Reading the interface between a nanobody and a DUF4286 protein

The surface covered by this nanobody is part helix and part strand, and it mixes charged side chains with hydrophobic ones. It belongs to the target, a DUF4286 family protein from the Bacteroidota/Chlorobiota group.

Target sequence: MTIYEVTINIQQDAATEYEAWLREHIGQMLQLQGFLSATWTTAEEAEGGTVTHCVHYFLRDRDALQHYFLHHAEAMRQEGVRLFGGKFTATRRVLNVKEQW

Starting nanobody: EVQLAESGGGLVEPGGSLRLSCAASGRISFILSMGWGRQAPGKQRELVATIIGGSLTKYVDSVKGRFTISRDNAKNTVYLQMNSLKPEDTAVYYCNADALLESGWFEESWGQGTQVTVSS

The predicted pose of the binder on its target:
């Protein structure tokens, strides 16, 4: 099982609109092949007038994540940039599930 | 980190052609996209051309029909064929890549730039 982690810092003046968009966006991601579930969290510490969101998308395997990048990722990421560009930053990484209790 | 090595810039007359190349190296697991931006003196950097997933291409309107981006996946190398060059194409051209590193992090990288000068 592979986790695709997306961490977003969004400016306060767009935070409410971004949250509504992100909720719908996560639903769209979960319709894609190989996406099993998502956990959406926020950080307790907001710095510099930003709100931090972290989404963990759980995928069947690393190949499912690669299929997403080849076929869907540009369109999905470009929508957020079009709507909120200049108001957010994002970092992304891949994690491998070792164990779950 | 990703290192990007550009080449192919130079001086050319209006109507001429140049071919830029850029090789990506480093601890790369997967390249999501490669592309080219340009910056003329006193202006903001603008994206010129991008190739995503090895086949999907995008261009700014000012270069459509004149510039062609292509990629050699085996060499992690992107090319920009620039035809019918105009004085307004004069700029420093920067290679761009968005990649998944072996560390598991995604990284956007820019090259050092190569000068293109179109002058009579």
């Amino acid at each position: 099982m592979t986790i695709y982690e997306v961490t977003i810092n969004i400016q306060q003046d767009a935070a409410t609109e971004y949250e509504a968009w992100l909720r719908e966006h996560i639903g769209q991601m979960l319709q894609l092949q190989g996406f099993l579930s998502a956990t959406w969290t926020t950080a307790e510490e907001a710095e510099g007038g930003t709100v931090t969101h972290c989404v963990h998308y759980f995928l069947r395997d690393r190949d499912a994540l690669q299929h997403y990048f080849l076929h869907h990722a540009e369109a999905m990421r470009q929508e957020g940039v079009r709507l909120f560009g200049g108001k957010f930053t994002a970092t992304r990484r891949v994690l491998n599930v070792k164990e779950q209790w | 980190e990703v290192q990007l090595a550009e080449s192919g810039g130079g001086l050319v007359e209006p109507g001429g052609s140049l071919r830029l190349s850029c090789a990506a190296s480093g601890r790369i697991s997967f390249i999501l996209s490669m592309g080219w931006g340009r910056q003329a003196p006193g202006k903001q950097r603008e994206l010129v051309a991008t190739i995503i997933g090895g086949s999907l291409t995008k261009y700014v309107d000012s270069v459509k029909g004149r510039f062609t981006i292509s990629r050699d996946n085996a060499k992690n190398t992107v090319y920009l064929q620039m035809n019918s060059l105009k004085p307004e194409d004069t700029a420093v051209y920067y290679c761009n890549a968005d990649a998944l590193l072996e560390s598991g992090w995604f990284e956007e990288s820019w090259g050092q730039g190569t000068q293109v000068t179109v002058s009579s």

Residues are numbered sequentially along each chain, not by an antibody scheme. The helical part of the target's site includes R62, Q66, F69, L70, A73, E74, R77 and Q78, and the strands contribute Y4, E5 and T91 to V94. All structures and effects here come from computation, and none from experiment. Every mutation is in the binder, and each variant is built on and compared with the working design, the best one up to that point.

1. I52->V/F106->N. In CDR2, I52 rests against target E74. In CDR3, F106 lies among target Y4, F69, R92, R93 and V94, with a backbone hydrogen bond to R92. The modelled interface deteriorates sharply, and the binder cannot be placed reliably. Losing a ring that bridges helix and strand is a plausible cause, though the two mutations cannot be separated.

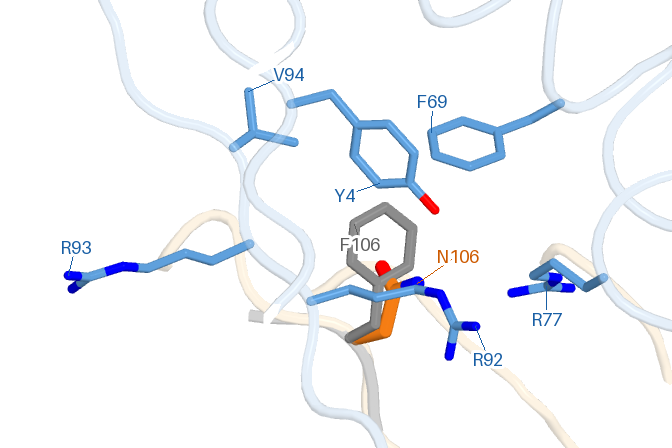
F106->N, laid onto the earlier pose near target Y4, F69 and R92 to V94, with the old side chain gray, the new one orange and target residues blue. Each close-up shows one of several predicted models, with close polar atoms joined by dashes; the text follows the consensus of the predictions, so the two can differ.

2. G104->W. This CDR3 glycine makes a backbone hydrogen bond with target V94. The variant is predicted to bind more weakly. The bond survives and the indole reaches target R62 and V94, so the contacts do not explain the loss. The loop may need glycine's conformational freedom.

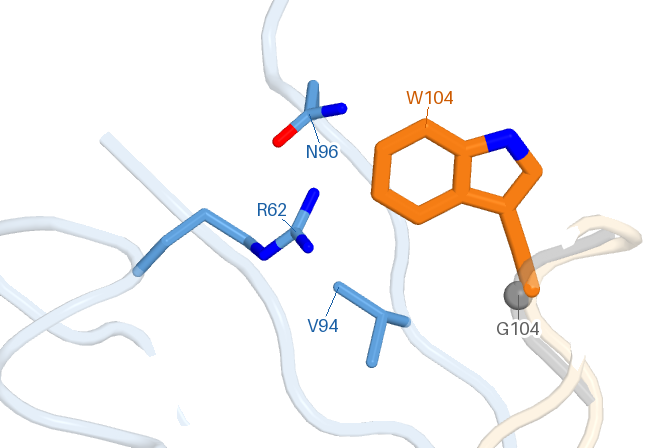
G104->W with target R62, V94 and N96.

3. F30->A/I52->H. F30, in CDR1, covers target Q66 and L70, while I52 meets target E74. By the model, this variant is far less likely to bind, and no dependable pose emerges. Both mutations remove hydrophobic surface facing the helix, and either could be responsible.

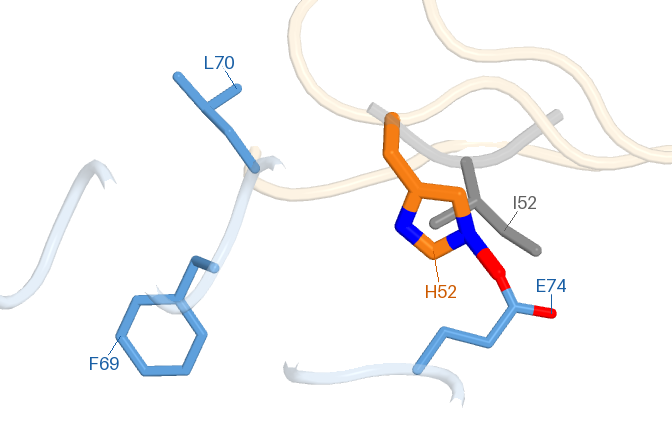
I52->H with target F69, L70 and E74.

4. F30->Y. A hydroxyl is added to the ring that lies over target Q66 and L70. The result is greatly inferior by the score. The binder's placement becomes uncertain, leaving no contacts to explain so large a response to so small a change.

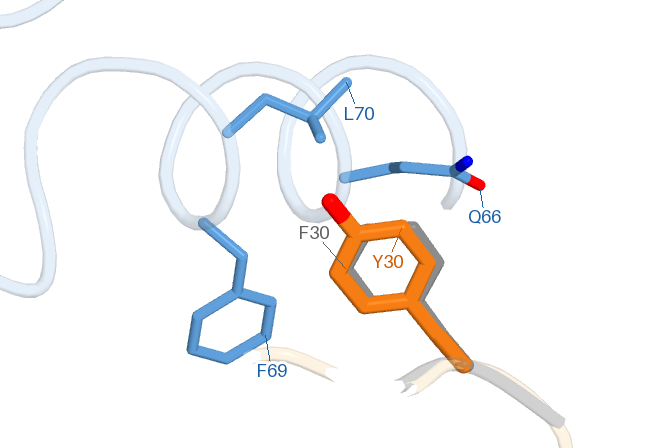
F30->Y, laid onto the earlier pose, with target Q66, F69 and L70.

5. I52->Y. The isoleucine beside target E74 gives way to a phenol. The modelled interface improves, and this becomes the working design. Y52 also lies against E74, and binder F30 now reaches target F69, although binder S29 loses its hydrogen bond to target R62 and F106 leaves target Y4 and R93. A flat ring with a polar tip may suit the partly aliphatic, partly charged glutamate.

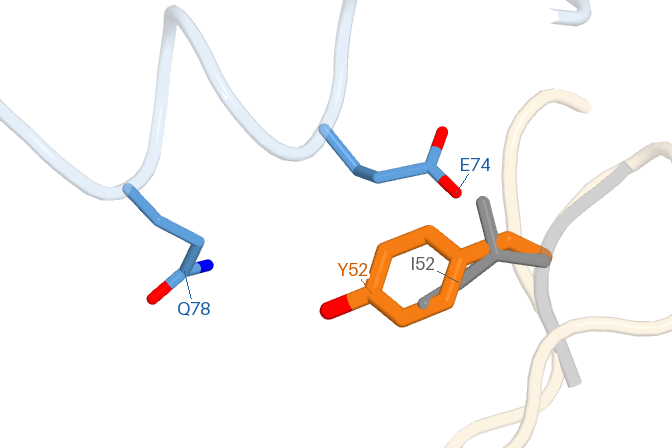
I52->Y with target E74 and Q78.

6. L56->E. This CDR2 leucine only grazes target E74. The modelled interaction gets weaker. E56 puts a negative charge close to that of E74, and repulsion is the likely reason. The contacts of S29 and F106 lost in variant 5 return, but do not compensate.

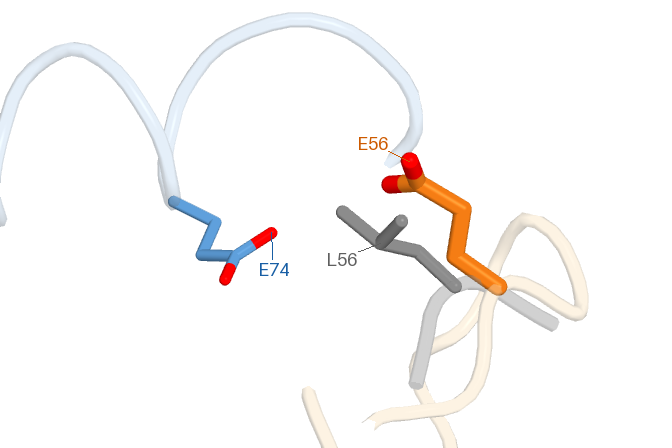
L56->E with target E74.

7. Y52->N/G53->E. Y52 rests on target E74, and its neighbour G53 brushes target L70. The pair is inferior by the score. N52 leaves E74 and just reaches L70, while E53 settles against L70 and binder F30 loses it. Gains elsewhere, including a salt bridge from binder D98 to target R92, are not enough. The missing ring or the intruding glutamate could account for this.

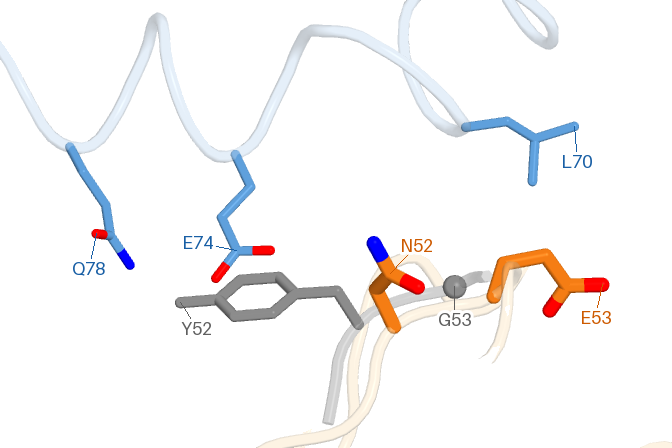
Y52->N/G53->E with target L70, E74 and Q78.

8. G104->Y/F106->L. G104 bonds through its backbone to target V94, and F106 does so to target R92 while touching both R92 and F69. Predicted binding is much weaker, with no trustworthy pose. Bulk at 104 was already unfavorable in variant 2, so we cannot tell whether leucine alone could replace F106.

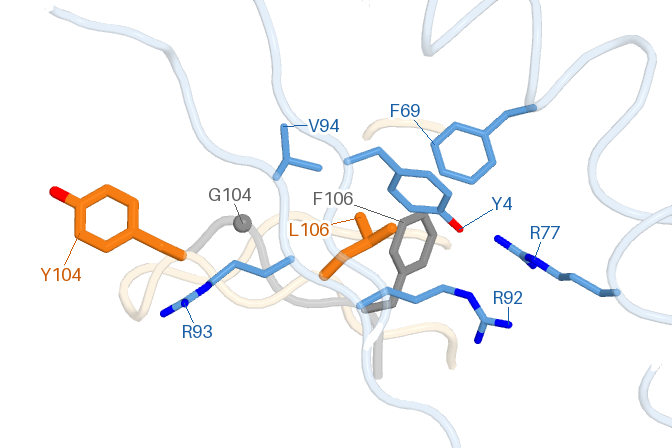
G104->Y/F106->L with target Y4, F69, R77 and R92 to V94.

9. Y52->A/L100->I. Y52 contacts target E74, and L100, in CDR3, contacts target V94. The modelled interface deteriorates greatly. I100 keeps V94, whereas A52 touches target L70 in place of E74. The lost tyrosine is the more obvious suspect, but the altered branching at 100 may contribute.

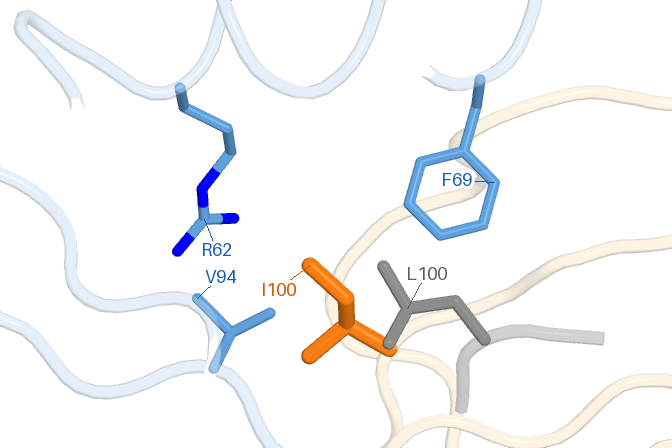
L100->I with target R62, F69 and V94.

10. F30->Y. The mutation of variant 4 returns, now with Y52 present and F30 touching target Q66, F69 and L70. The modelled interaction is essentially unchanged, and the working design keeps F30. Y30 makes the same contacts. Perhaps Y52 steadies the pose enough to tolerate the hydroxyl; in any case, a mutation's effect can depend on its background.

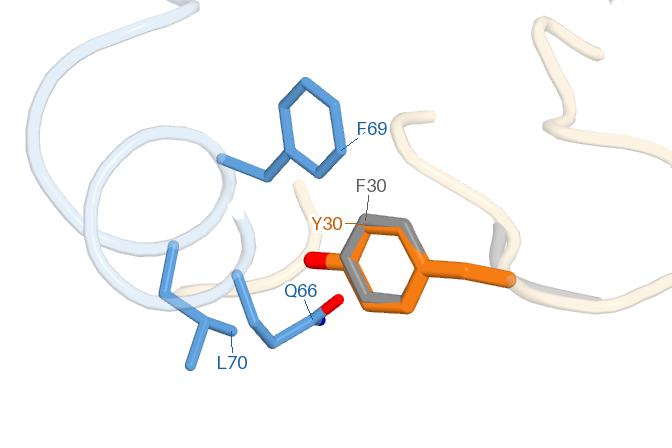
F30->Y with target Q66, F69 and L70.

11. W105->Q/F106->Q. These adjacent CDR3 rings lie along the target strand, W105 on R92 and R93, and F106 on R92 and helical F69. The variant is far less likely to bind, by the model. The pose shifts: Q105 retains only R93, Q106 hydrogen-bonds to the R92 backbone, and binder L100 moves onto F69 and R92. Binder D98 loses its salt bridge to target R77. Flexible amides probably cannot replace the broad faces that rings offer to arginine and phenylalanine.

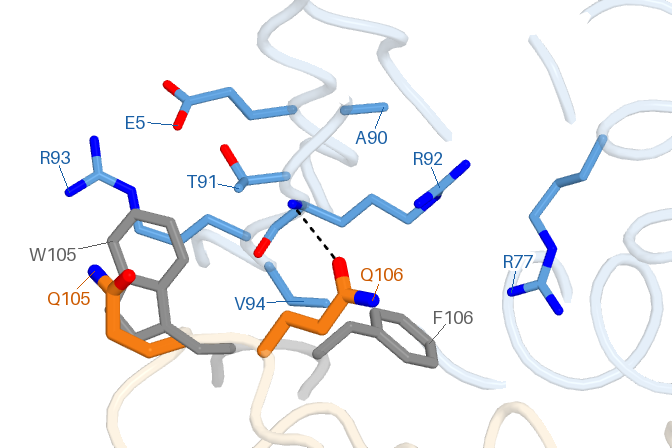
W105->Q/F106->Q with target E5, R77 and A90 to V94.

12. L32->Y/L56->I. L32, in CDR1, touches target F69 and R77, and L56 skims target E74. Tighter binding is predicted, and both mutations enter the working design. Y32 keeps the leucine's contacts, adds target A73 and hydrogen-bonds to the E74 backbone. I56 has no lasting contact, while binder K58, already salt-bridged to E74, now also lies against it. The tyrosine's reach and hydroxyl offer a likely explanation, although its effect is not isolated.

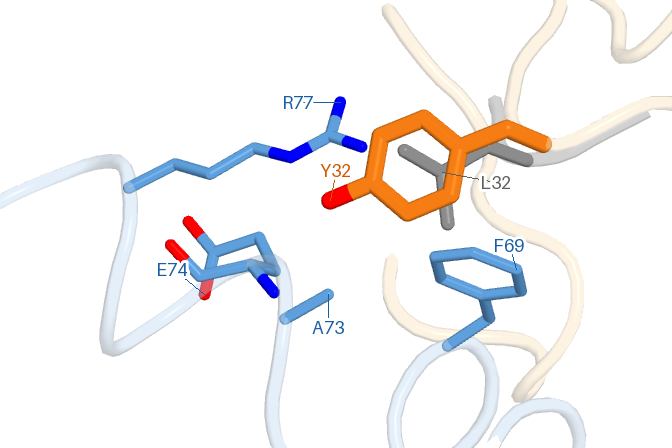
L32->Y with target F69, A73, E74 and R77.

13. S55->G/T57->I. Neither of these CDR2 residues touches the target consistently. The variant is superior by the score and is carried forward. The new residues also stay clear of the target, so contacts give no explanation. An indirect effect on loop shape is possible, since glycine eases turns and isoleucine favors strands.

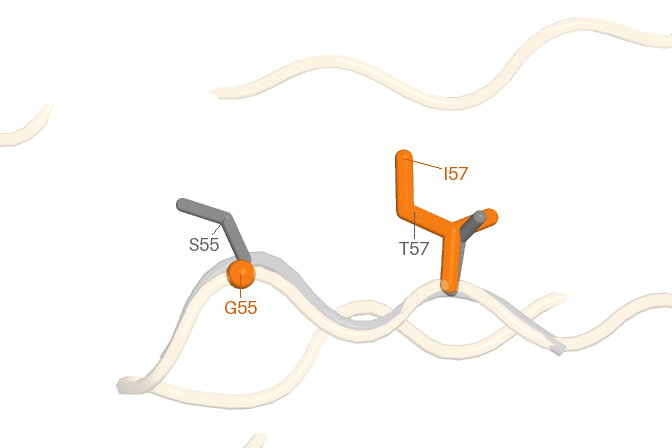
S55->G/T57->I, with no target residue near enough to be drawn.

14. W105->D. In the working design, the indole lies against target R93. The modelled interaction gets much weaker. D105 still touches R93 but forms no salt bridge, and binder S29 regains its bond to target R62. This position appears to need a broad surface more than an opposite charge, and nearby target E5 may also disfavor an acid.

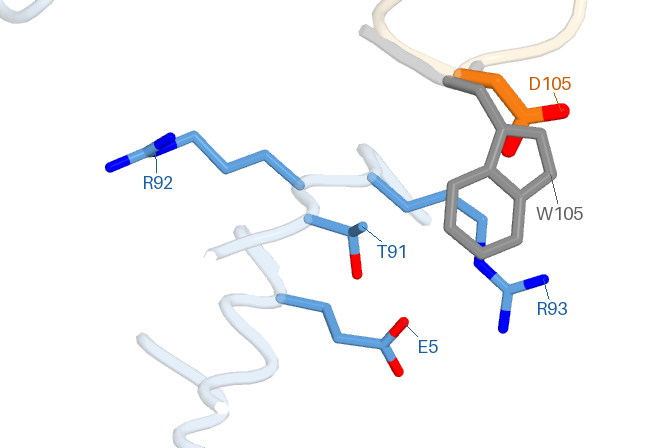
W105->D with target E5 and T91 to R93.

15. Y52->W. The phenol against target E74 is exchanged for a larger ring. The modelled interface deteriorates markedly. W52 still meets E74, but binder K58 no longer lies along that glutamate. The indole may crowd the lysine, which suggests that shape matters here as well as aromaticity.

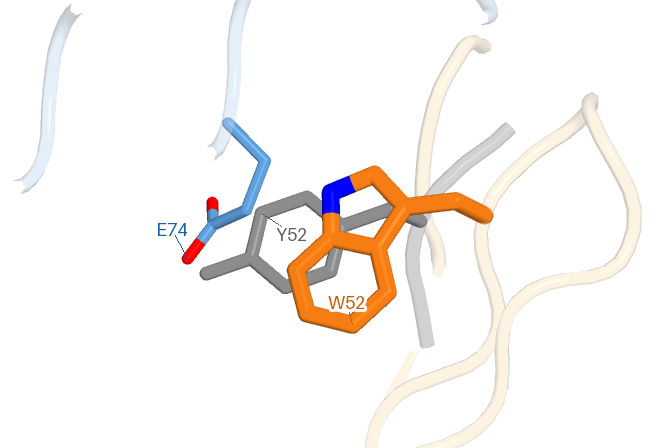
Y52->W with target E74.

16. Y32->L/W105->T. Y32 touches target A73 and R77 and bonds to the E74 backbone, while W105 covers target R93. Much weaker binding is predicted. L32 reaches only target F69, and T105 scarcely meets target R92 and R93. Binder D98 trades target R77 for R92, and F106 loses its backbone bond, despite new hydrogen bonds from binder S29 and Y52. Removing rings on both the helix and strand sides probably loosens the fit, in unknown shares.

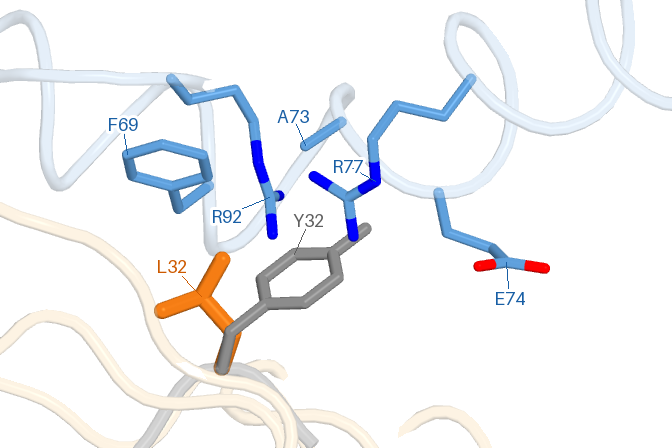
Y32->L with target F69, A73, E74, R77 and R92.

17. G53->R. The glycine makes only glancing contact with target L70. The variant is far inferior by the score. R53 lies against L70 and binder F30 loses that contact, as happened with E53 in variant 7. A long side chain of either charge seems to displace a better hydrophobic partner.

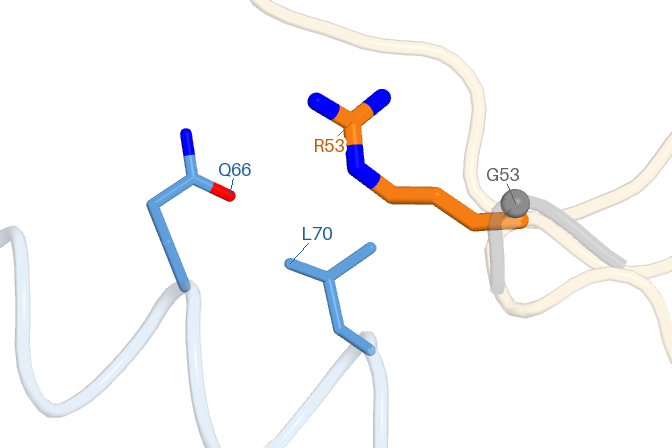
G53->R with target Q66 and L70.

The best design overall is variant 13, which carries L32->Y/I52->Y/S55->G/L56->I/T57->I. It is far superior to the start by the score, and its interface is predicted with confidence.

Final nanobody: EVQLAESGGGLVEPGGSLRLSCAASGRISFIYSMGWGRQAPGKQRELVATIYGGGIIKYVDSVKGRFTISRDNAKNTVYLQMNSLKPEDTAVYYCNADALLESGWFEESWGQGTQVTVSS

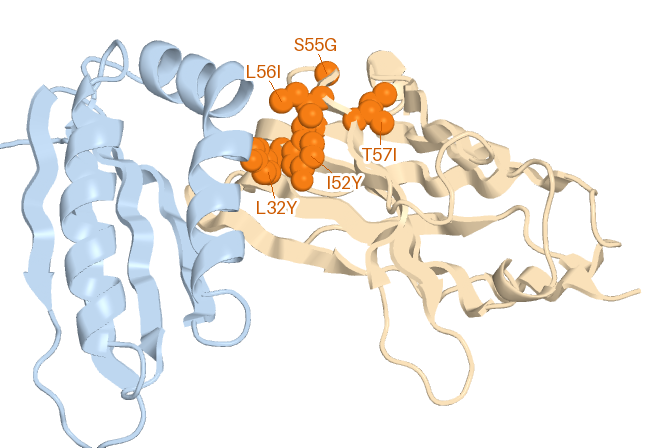
The final complex, with the target pale blue, the binder pale orange and the side chains that differ from the start as orange spheres.

On the target's helix, the predictions favor aromatic cover with suitably placed charges. Binder F30 spans target Q66, F69 and L70, with tyrosine matching it only in the Y52 background. Binder Y32 lies over target A73 and R77 and bonds to the E74 backbone, and Y52 is the best partner tried at its position for the E74 side chain. Binder K58 and D98 form salt bridges with target E74 and R77, respectively, though neither was mutated.

On the strand, the predictions favor backbone pairing from binder G104 and F106 to target V94 and R92, with a hydrophobic L100 beside V94. They also favor keeping the large rings, W105 against target R93 and F106 between target F69 and R92. They disfavor long side chains at binder 53, bulk at 104, an acid at 56, tryptophan or small residues at 52, and polar replacements for the CDR3 rings, although several of these were tested only in pairs.